# Designing a nanobody against a BIG2 domain-containing protein

The target is a BIG2 domain-containing protein from an Armatimonadota bacterium.

Target sequence: MSETQYWDVFPKSIKVSKVAYPVSVSLTLRGTPRGTVIFESANTGVATVSAEGVVSLGTTLGGSEITVYDSDDRDSVRFVRVEVVEYGKSDIQVS

Starting nanobody, numbered sequentially along the chain: EVQLVESGGGLVQTGGSLRLSCTASGSISSFDIMGWYRQVPGTQYELVAGIGFGDYPFYEDSVKGRFTISRDNAKNTLYLQMNSLKPEDTGMYYCAGASRSENKRSWGQGTQVTVSS

Predicted starting complex, target first:
Amino acid sequence: MSETQYWDVFPKSIKVSKVAYPVSVSLTLRGTPRGTVIFESANTGVATVSAEGVVSLGTTLGGSEITVYDSDDRDSVRFVRVEVVEYGKSDIQVS
Amino acid sequence: EVQLVESGGGLVQTGGSLRLSCTASGSISSFDIMGWYRQVPGTQYELVAGIGFGDYPFYEDSVKGRFTISRDNAKNTLYLQMNSLKPEDTGMYYCAGASRSENKRSWGQGTQVTVSS
Repeated sequence: MSETQYWDVFPKSIKVSKVAYPVSVSLTLRGTPRGTVIFESANTGVATVSAEGVVSLGTTLGGSEITVYDSDDRDSVRFVRVEVVEYGKSDIQVS
Repeated sequence: EVQLVESGGGLVQTGGSLRLSCTASGSISSFDIMGWYRQVPGTQYELVAGIGFGDYPFYEDSVKGRFTISRDNAKNTLYLQMNSLKPEDTGMYYCAGASRSENKRSWGQGTQVTVSS
């Protein structure tokens, strides 16, 4: 699965209870990207992501995708799913 | 791989409108996320708008309320309706798509949008 990848990002999924606010999760890069890694949130109302890969809750419940790509290899992309729910089994779940 | 081809770019005055189209050689419903990116040469790609999980649209803050992304799976086409255009919107616009199972995304060749003052 992941052994063919020259780089990757973890965790692949973040689920956060809104009642645990404030919450941040730092994304971890593994391997060696060719350039700078770019992070983009598909819904900043649910979650934002910094240039350093720190994911923070927004104000909206729901889901977002974080797209992560290599600036020197625009085809090379990874995804992190973020879900913000009102209640969960724990304050933060990562996998 | 699925090939993407953009069209609909051109020269337009400030306040004008354009509609970009991105047609795929295969089914666009196979993509979990699609989007439009723009670039001024020598700069990084800037996300403009996308369509992701549950067909939820998302937008860069500077285009919210002016741009509308949509897709028509029957026509294998992604659209970007651009209204109230500003000179700052000038750039080469690229269509891109990927699935969560892929570590690779597909890009079109781009279509030029130039907004004159």

All structures here are computed, so read every effect on binding as a prediction rather than a measurement.

1. What happens when the nanobody takes Ser99Gly and Lys104Leu, both in its CDR3 loop? The pair is predicted to weaken binding greatly, and the starting nanobody remains the working design. Ser99 only grazes the target's Phe79, and Lys104 its Asp75 and Val77, yet the variant has no reliable placement on the target. Glycine may loosen the loop, and leucine removes a positive charge near an aspartate, but the two effects cannot be separated.

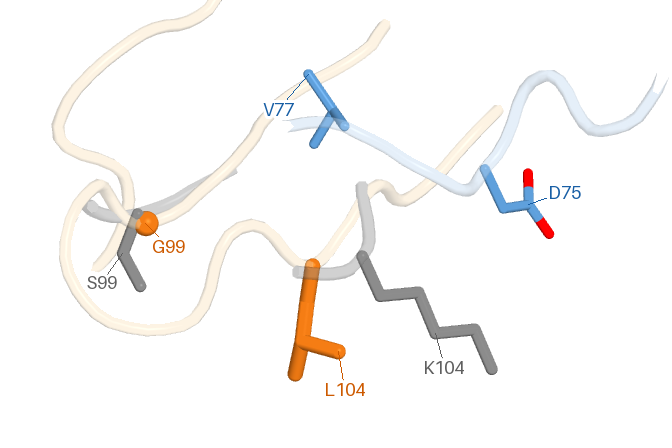
Lys104Leu and Ser99Gly laid onto the earlier pose near target Asp75 and Val77, with old side chains gray, new ones orange and target residues blue. These views use one predicted model apiece and draw its polar contacts as dashes; a bond that most other predictions lack is treated as absent in the text.

2. How does the design respond to Pro57Lys in CDR2 with Arg105Met in CDR3? Predicted binding weakens sharply, and both are dropped. Pro57 has no lasting contact, whereas Arg105 lies against the target's Tyr69, Asp75 and Val77, hydrogen bonds to the backbone of Arg74, and pairs its own backbone with that of Asp75. The variant finds no convincing pose. Methionine keeps much of arginine's length but lacks its charge and side-chain hydrogen bond donors, a plausible cause, though losing the proline could also reshape CDR2.

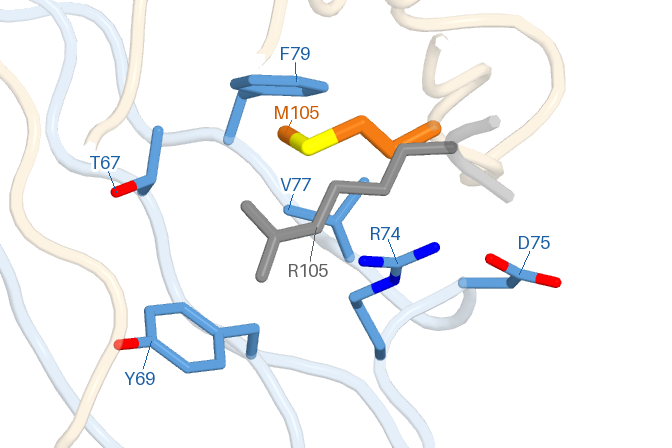
Arg105Met shown with target residues including Tyr69, Arg74, Asp75 and Val77.

3. What does Arg100Asn do in CDR3? This mutation is predicted to weaken binding severely and is not kept. Arg100 packs against the target's Glu65 and forms a salt bridge with it, while also sitting close to the like-charged Arg81. With asparagine, the complex cannot be modeled with confidence. A short, polar amide probably gives up the salt bridge and the packing without offering anything in return.

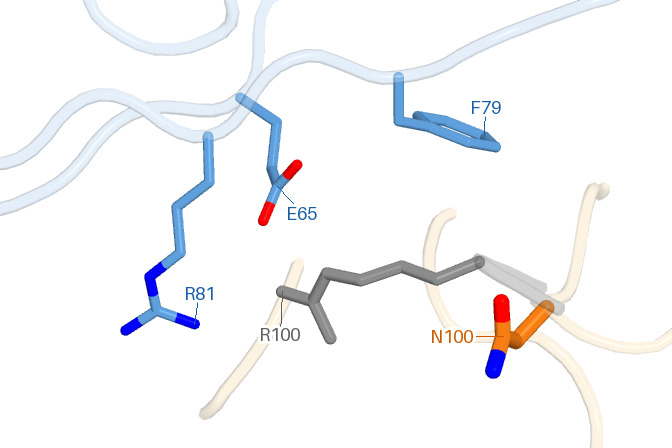
Arg100Asn laid onto the earlier pose beside target Glu65, Phe79 and Arg81.

4. And if the mutation at that position is Arg100Thr? It is predicted to strengthen binding and enters the working design. The salt bridge to the target's Glu65 and the proximity to Arg81 both go, and threonine packs against Phe79 instead. Elsewhere, the nanobody's Trp107 loses a hydrogen bond to target Asp75. Asparagine also removes the charge, so relief from repulsion cannot be the whole explanation. Threonine's branched, methyl-bearing side chain more likely suits the aromatic ring.

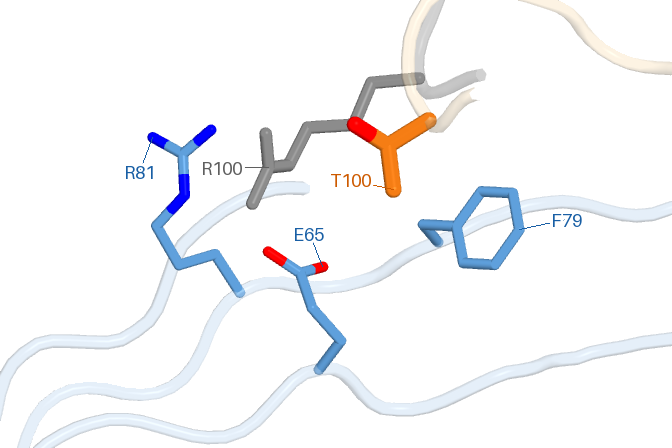
Arg100Thr beside target Glu65, Phe79 and Arg81.

5. Where do Ala98Thr and Thr100Gln take the design? Together they are predicted to weaken binding a great deal, so Ala98 and Thr100 stay. Both of these CDR3 residues rest on the target's Phe79, and after the change no dependable pose emerges. Threonine could crowd the space that alanine fills, while glutamine brings a flexible, polar group toward the ring. Either might be responsible.

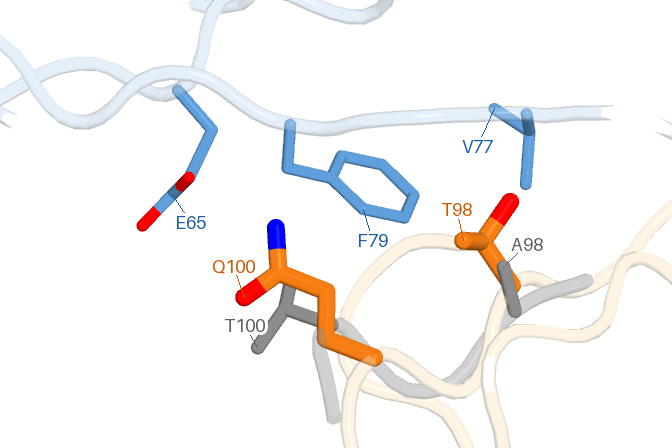
Thr100Gln and Ala98Thr laid onto the earlier pose near target Glu65, Val77 and Phe79.

6. What comes of Ser99Val by itself? Predicted binding is essentially unchanged, and the working design keeps serine. Valine, like serine, only brushes the target's Phe79, so its extra nonpolar surface appears to find little to cover. The nanobody's Asn103 picks up a hydrogen bond to target Gln5 in this model, without shifting the outcome.

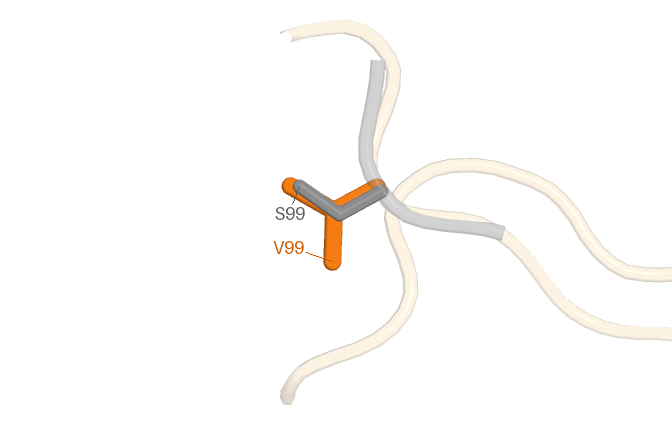
Ser99Val, with no target residue close enough to be drawn.

7. How do Phe58Leu in CDR2 and Arg105Asn in CDR3 fare together? They are predicted to weaken binding drastically, and neither is carried forward. Phe58 packs against the target's Ala42, while Arg105 spans Tyr69, Asp75 and Val77 and bonds to the Arg74 backbone. The variant's position on the target is left uncertain. Asparagine is probably too short to do the arginine's work. This echoes step 2, although in both cases a partner mutation could share the blame.

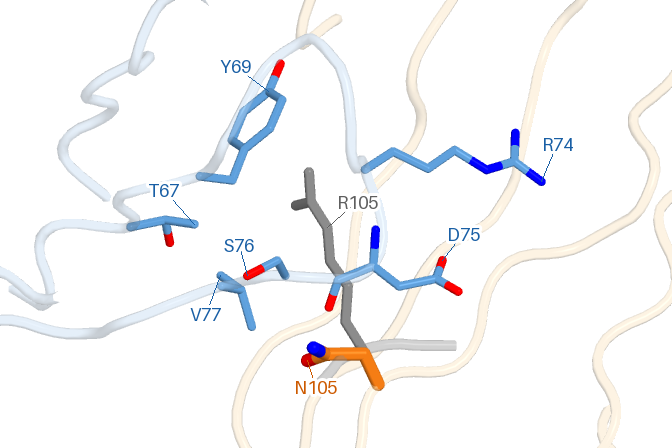
Arg105Asn laid onto the earlier pose among target residues including Tyr69, Arg74, Asp75 and Val77.

8. What is the effect of a larger ring, with Phe58Trp? The mutation is predicted to weaken binding, and phenylalanine stays. Tryptophan packs against the target's Ala42 just as phenylalanine does. The model even gains hydrogen bonds from nanobody Tyr56 to target Asn43 and from nanobody Trp107 to target Asp75. These contacts do not explain the decline, and they show that added hydrogen bonds need not mean a better design.

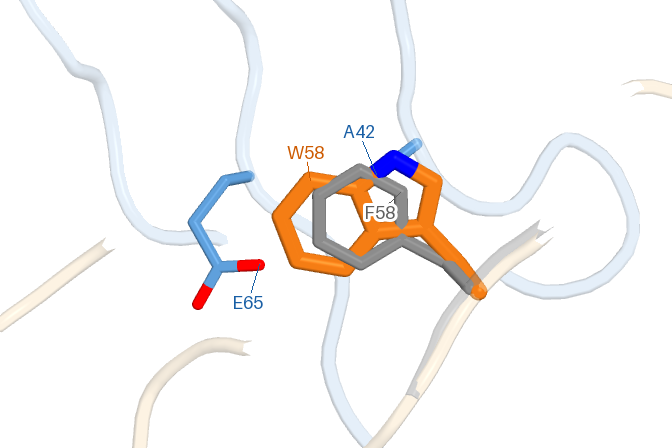
Phe58Trp near target Ala42 and Glu65, with the old nanobody laid onto the new pose.

9. What follows from Ile28Asp in CDR1 combined with Thr100Pro? A large weakening of binding is predicted, and the pair is set aside. Ile28 makes no consistent contact, while Thr100 leans on the target's Phe79. No trustworthy arrangement is found for the variant. Proline restricts the backbone and removes its hydrogen bond donor, which could distort CDR3, but a new charge at position 28 might also disturb CDR1.

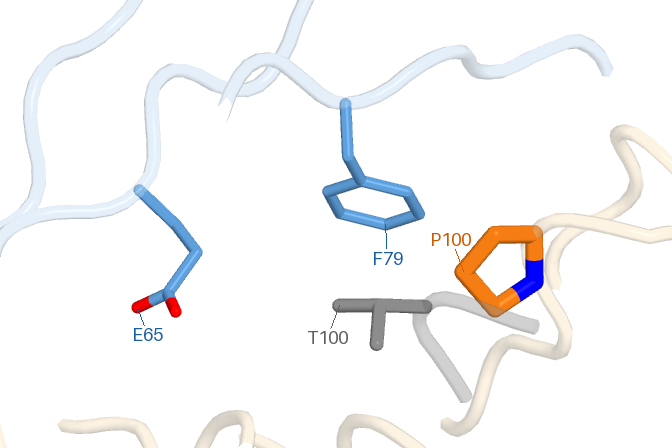
Thr100Pro beside target Glu65 and Phe79.

10. What about a long, charged side chain, introduced by Ser99Arg? Binding is predicted to strengthen, and Arg99 joins Thr100 in the working design. Arginine has only the same glancing contact with the target's Phe79 that serine and valine have, so direct contacts do not account for the gain. An influence on the loop's shape or on longer-range electrostatics is possible.

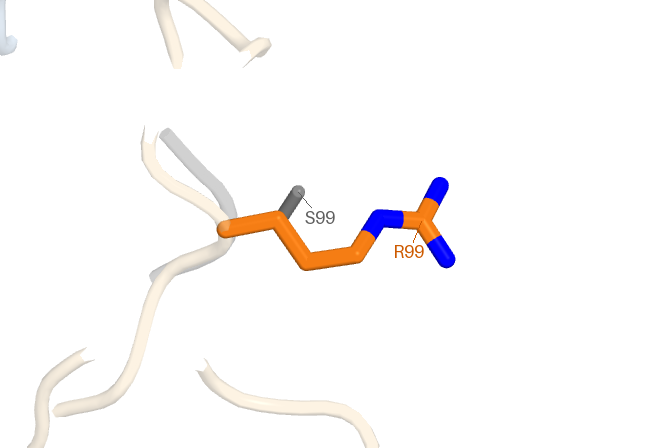
Ser99Arg, with no target residue near enough to appear.

11. How does Thr100Tyr compare with the working design? It is predicted to leave binding about the same, so threonine is retained. Tyrosine keeps the packing against the target's Phe79, and also packs against Glu65 and hydrogen bonds to it. The position evidently has room for a ring that offers both nonpolar surface and a hydroxyl. The new contacts may be offset by the cost of holding a larger side chain in place.

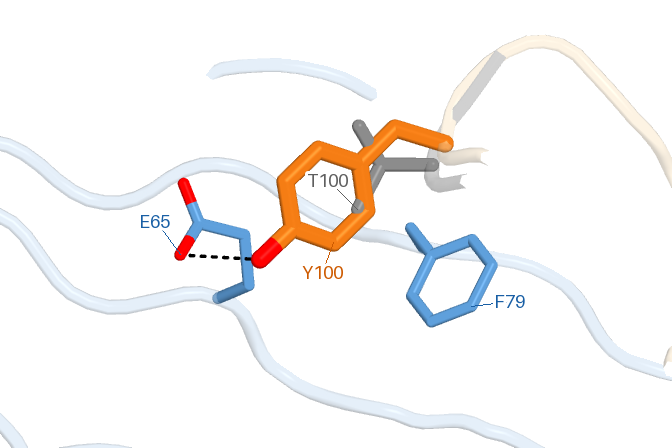
Thr100Tyr beside target Glu65 and Phe79.

12. What if the side chain shrinks instead, through Thr100Ala? This is predicted to weaken binding, and Thr100 stays. Where threonine sits against the target's Phe79, alanine hardly reaches it. Together with the tyrosine result, this suggests that position 100 needs enough nonpolar bulk to meet the ring.

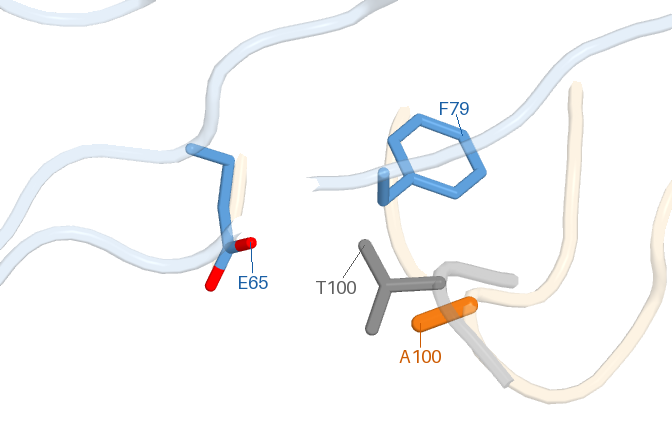
Thr100Ala beside target Glu65 and Phe79.

13. What does the hydroxyl added by Phe53Tyr do in CDR2? The prediction shows no appreciable change in binding, and the mutation is not adopted. In this design Phe53 only skims the target's Glu65 and Arg81, and tyrosine does likewise. Either charged residue could in principle hydrogen bond to a hydroxyl, but no such bond appears.

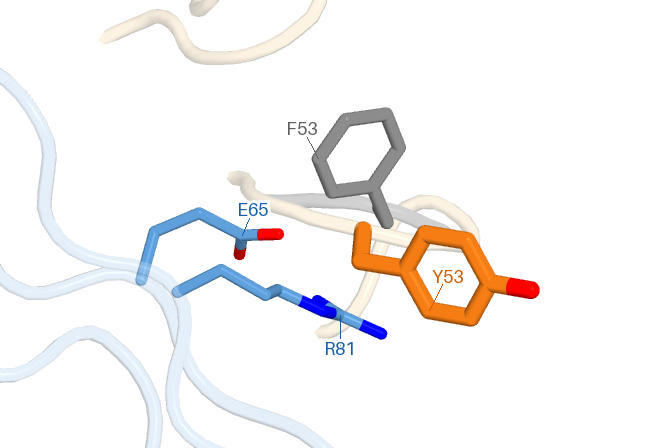
Phe53Tyr near target Glu65 and Arg81.

14. What results from Ile33Pro in CDR1 alongside Glu102Ile in CDR3? Predicted binding becomes far weaker, and the working design stands. Ile33 packs against the target's Phe79, while Glu102 makes only marginal contact with Val77 and Phe79. The variant does not settle into a credible pose. Proline could both remove the isoleucine's packing and strain the backbone, although the loss of the glutamate cannot be ruled out as a cause.

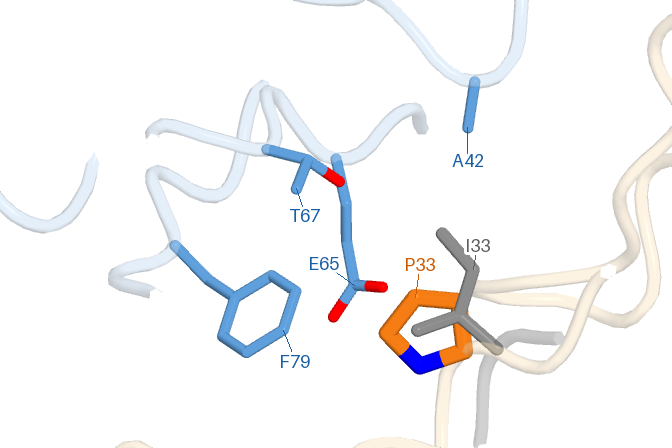
Ile33Pro shown with target Ala42, Glu65, Thr67 and Phe79.

15. How do Phe58Asn in CDR2 and Asn103Asp in CDR3 affect the design? The pair is predicted to strengthen binding, and both mutations pass into the working design. Asn58 still packs against the target's Ala42 and adds a hydrogen bond to its backbone, which phenylalanine's side chain cannot make. Asp103 preserves what asparagine does: a hydrogen bond to target Gln5, backbone pairing with Val77, and packing and a backbone hydrogen bond with Arg78. Its negative charge may suit that arginine, though no salt bridge is seen. The nanobody's Ile33 also gains packing against target Glu65. Neither mutation is tested alone, so the credit belongs to the pair.

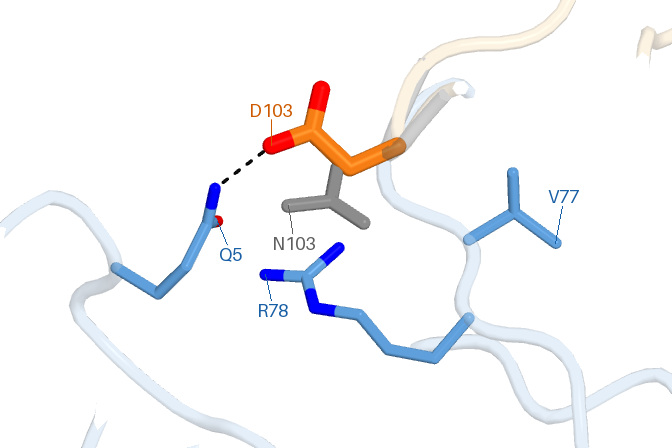
Asn103Asp beside target Gln5, Val77 and Arg78.

16. What difference does a methyl group make, as in Thr100Ser? Removing it is predicted to weaken binding greatly, so threonine remains. In the working design Thr100 now packs against the target's Glu65 as well as Phe79, whereas serine keeps only the Phe79 contact. The nanobody's Tyr37 also loses its packing against target Tyr69. Since serine retains the hydroxyl, threonine's methyl and branched shape appear to be what matter here.

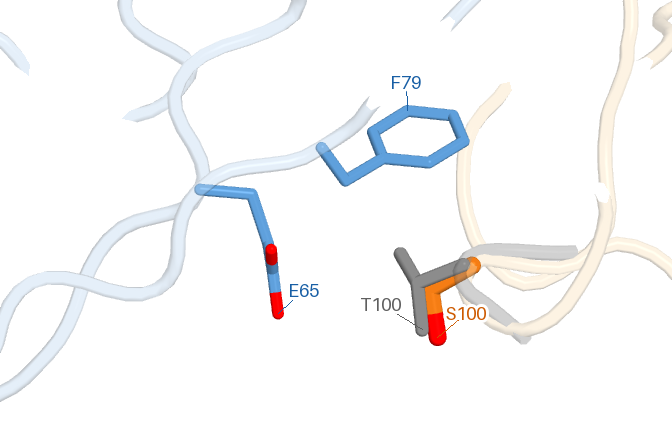
Thr100Ser beside target Glu65 and Phe79.

The best design overall is the one from step 15, carrying Phe58Asn, Ser99Arg, Arg100Thr and Asn103Asp. It is predicted to bind far more strongly than the starting nanobody, and its interface is modeled with confidence.

Final sequence: EVQLVESGGGLVQTGGSLRLSCTASGSISSFDIMGWYRQVPGTQYELVAGIGFGDYPNYEDSVKGRFTISRDNAKNTLYLQMNSLKPEDTGMYYCAGARTSEDKRSWGQGTQVTVSS

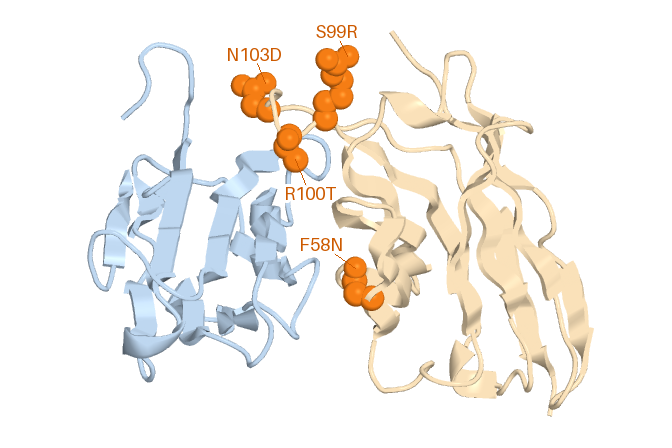
The whole final complex, with the target pale blue, the nanobody pale orange and the side chains that differ from the start as orange spheres.

What does this target want from a binder? The predictions favor close packing around its Phe79 and Glu65, supplied by the nanobody's Ile33, Ala98 and Thr100, with Phe53 alongside Glu65. Position 100 is the best explored: threonine is preferred, tyrosine does about as well, the original arginine and alanine do less well, and serine and asparagine do much worse.

Along the target's stretch from Arg74 to Arg78, the models favor keeping the backbone pairing made by nanobody Asp103 and Arg105, with arginine's long, hydrogen-bonding side chain at 105. The framework contributes too, though it is never mutated here: Tyr45 and Trp107 hold target Arg74, Trp107 also meets Asp75, and Tyr37 and Leu47 cover Glu40. At the target's Ala42 and Asn43, nanobody Tyr56 provides packing, and a small hydrogen-bonding asparagine at 58 is favored in combination with Asp103. Arginine is preferred at 99, for reasons the contacts do not reveal.

The predictions argue against tryptophan at 58 and against too little nonpolar surface at 100. On the less certain evidence of paired mutations, they also discourage replacing Arg105, enlarging Ala98, placing glycine at 99, or putting proline at 33 or 100.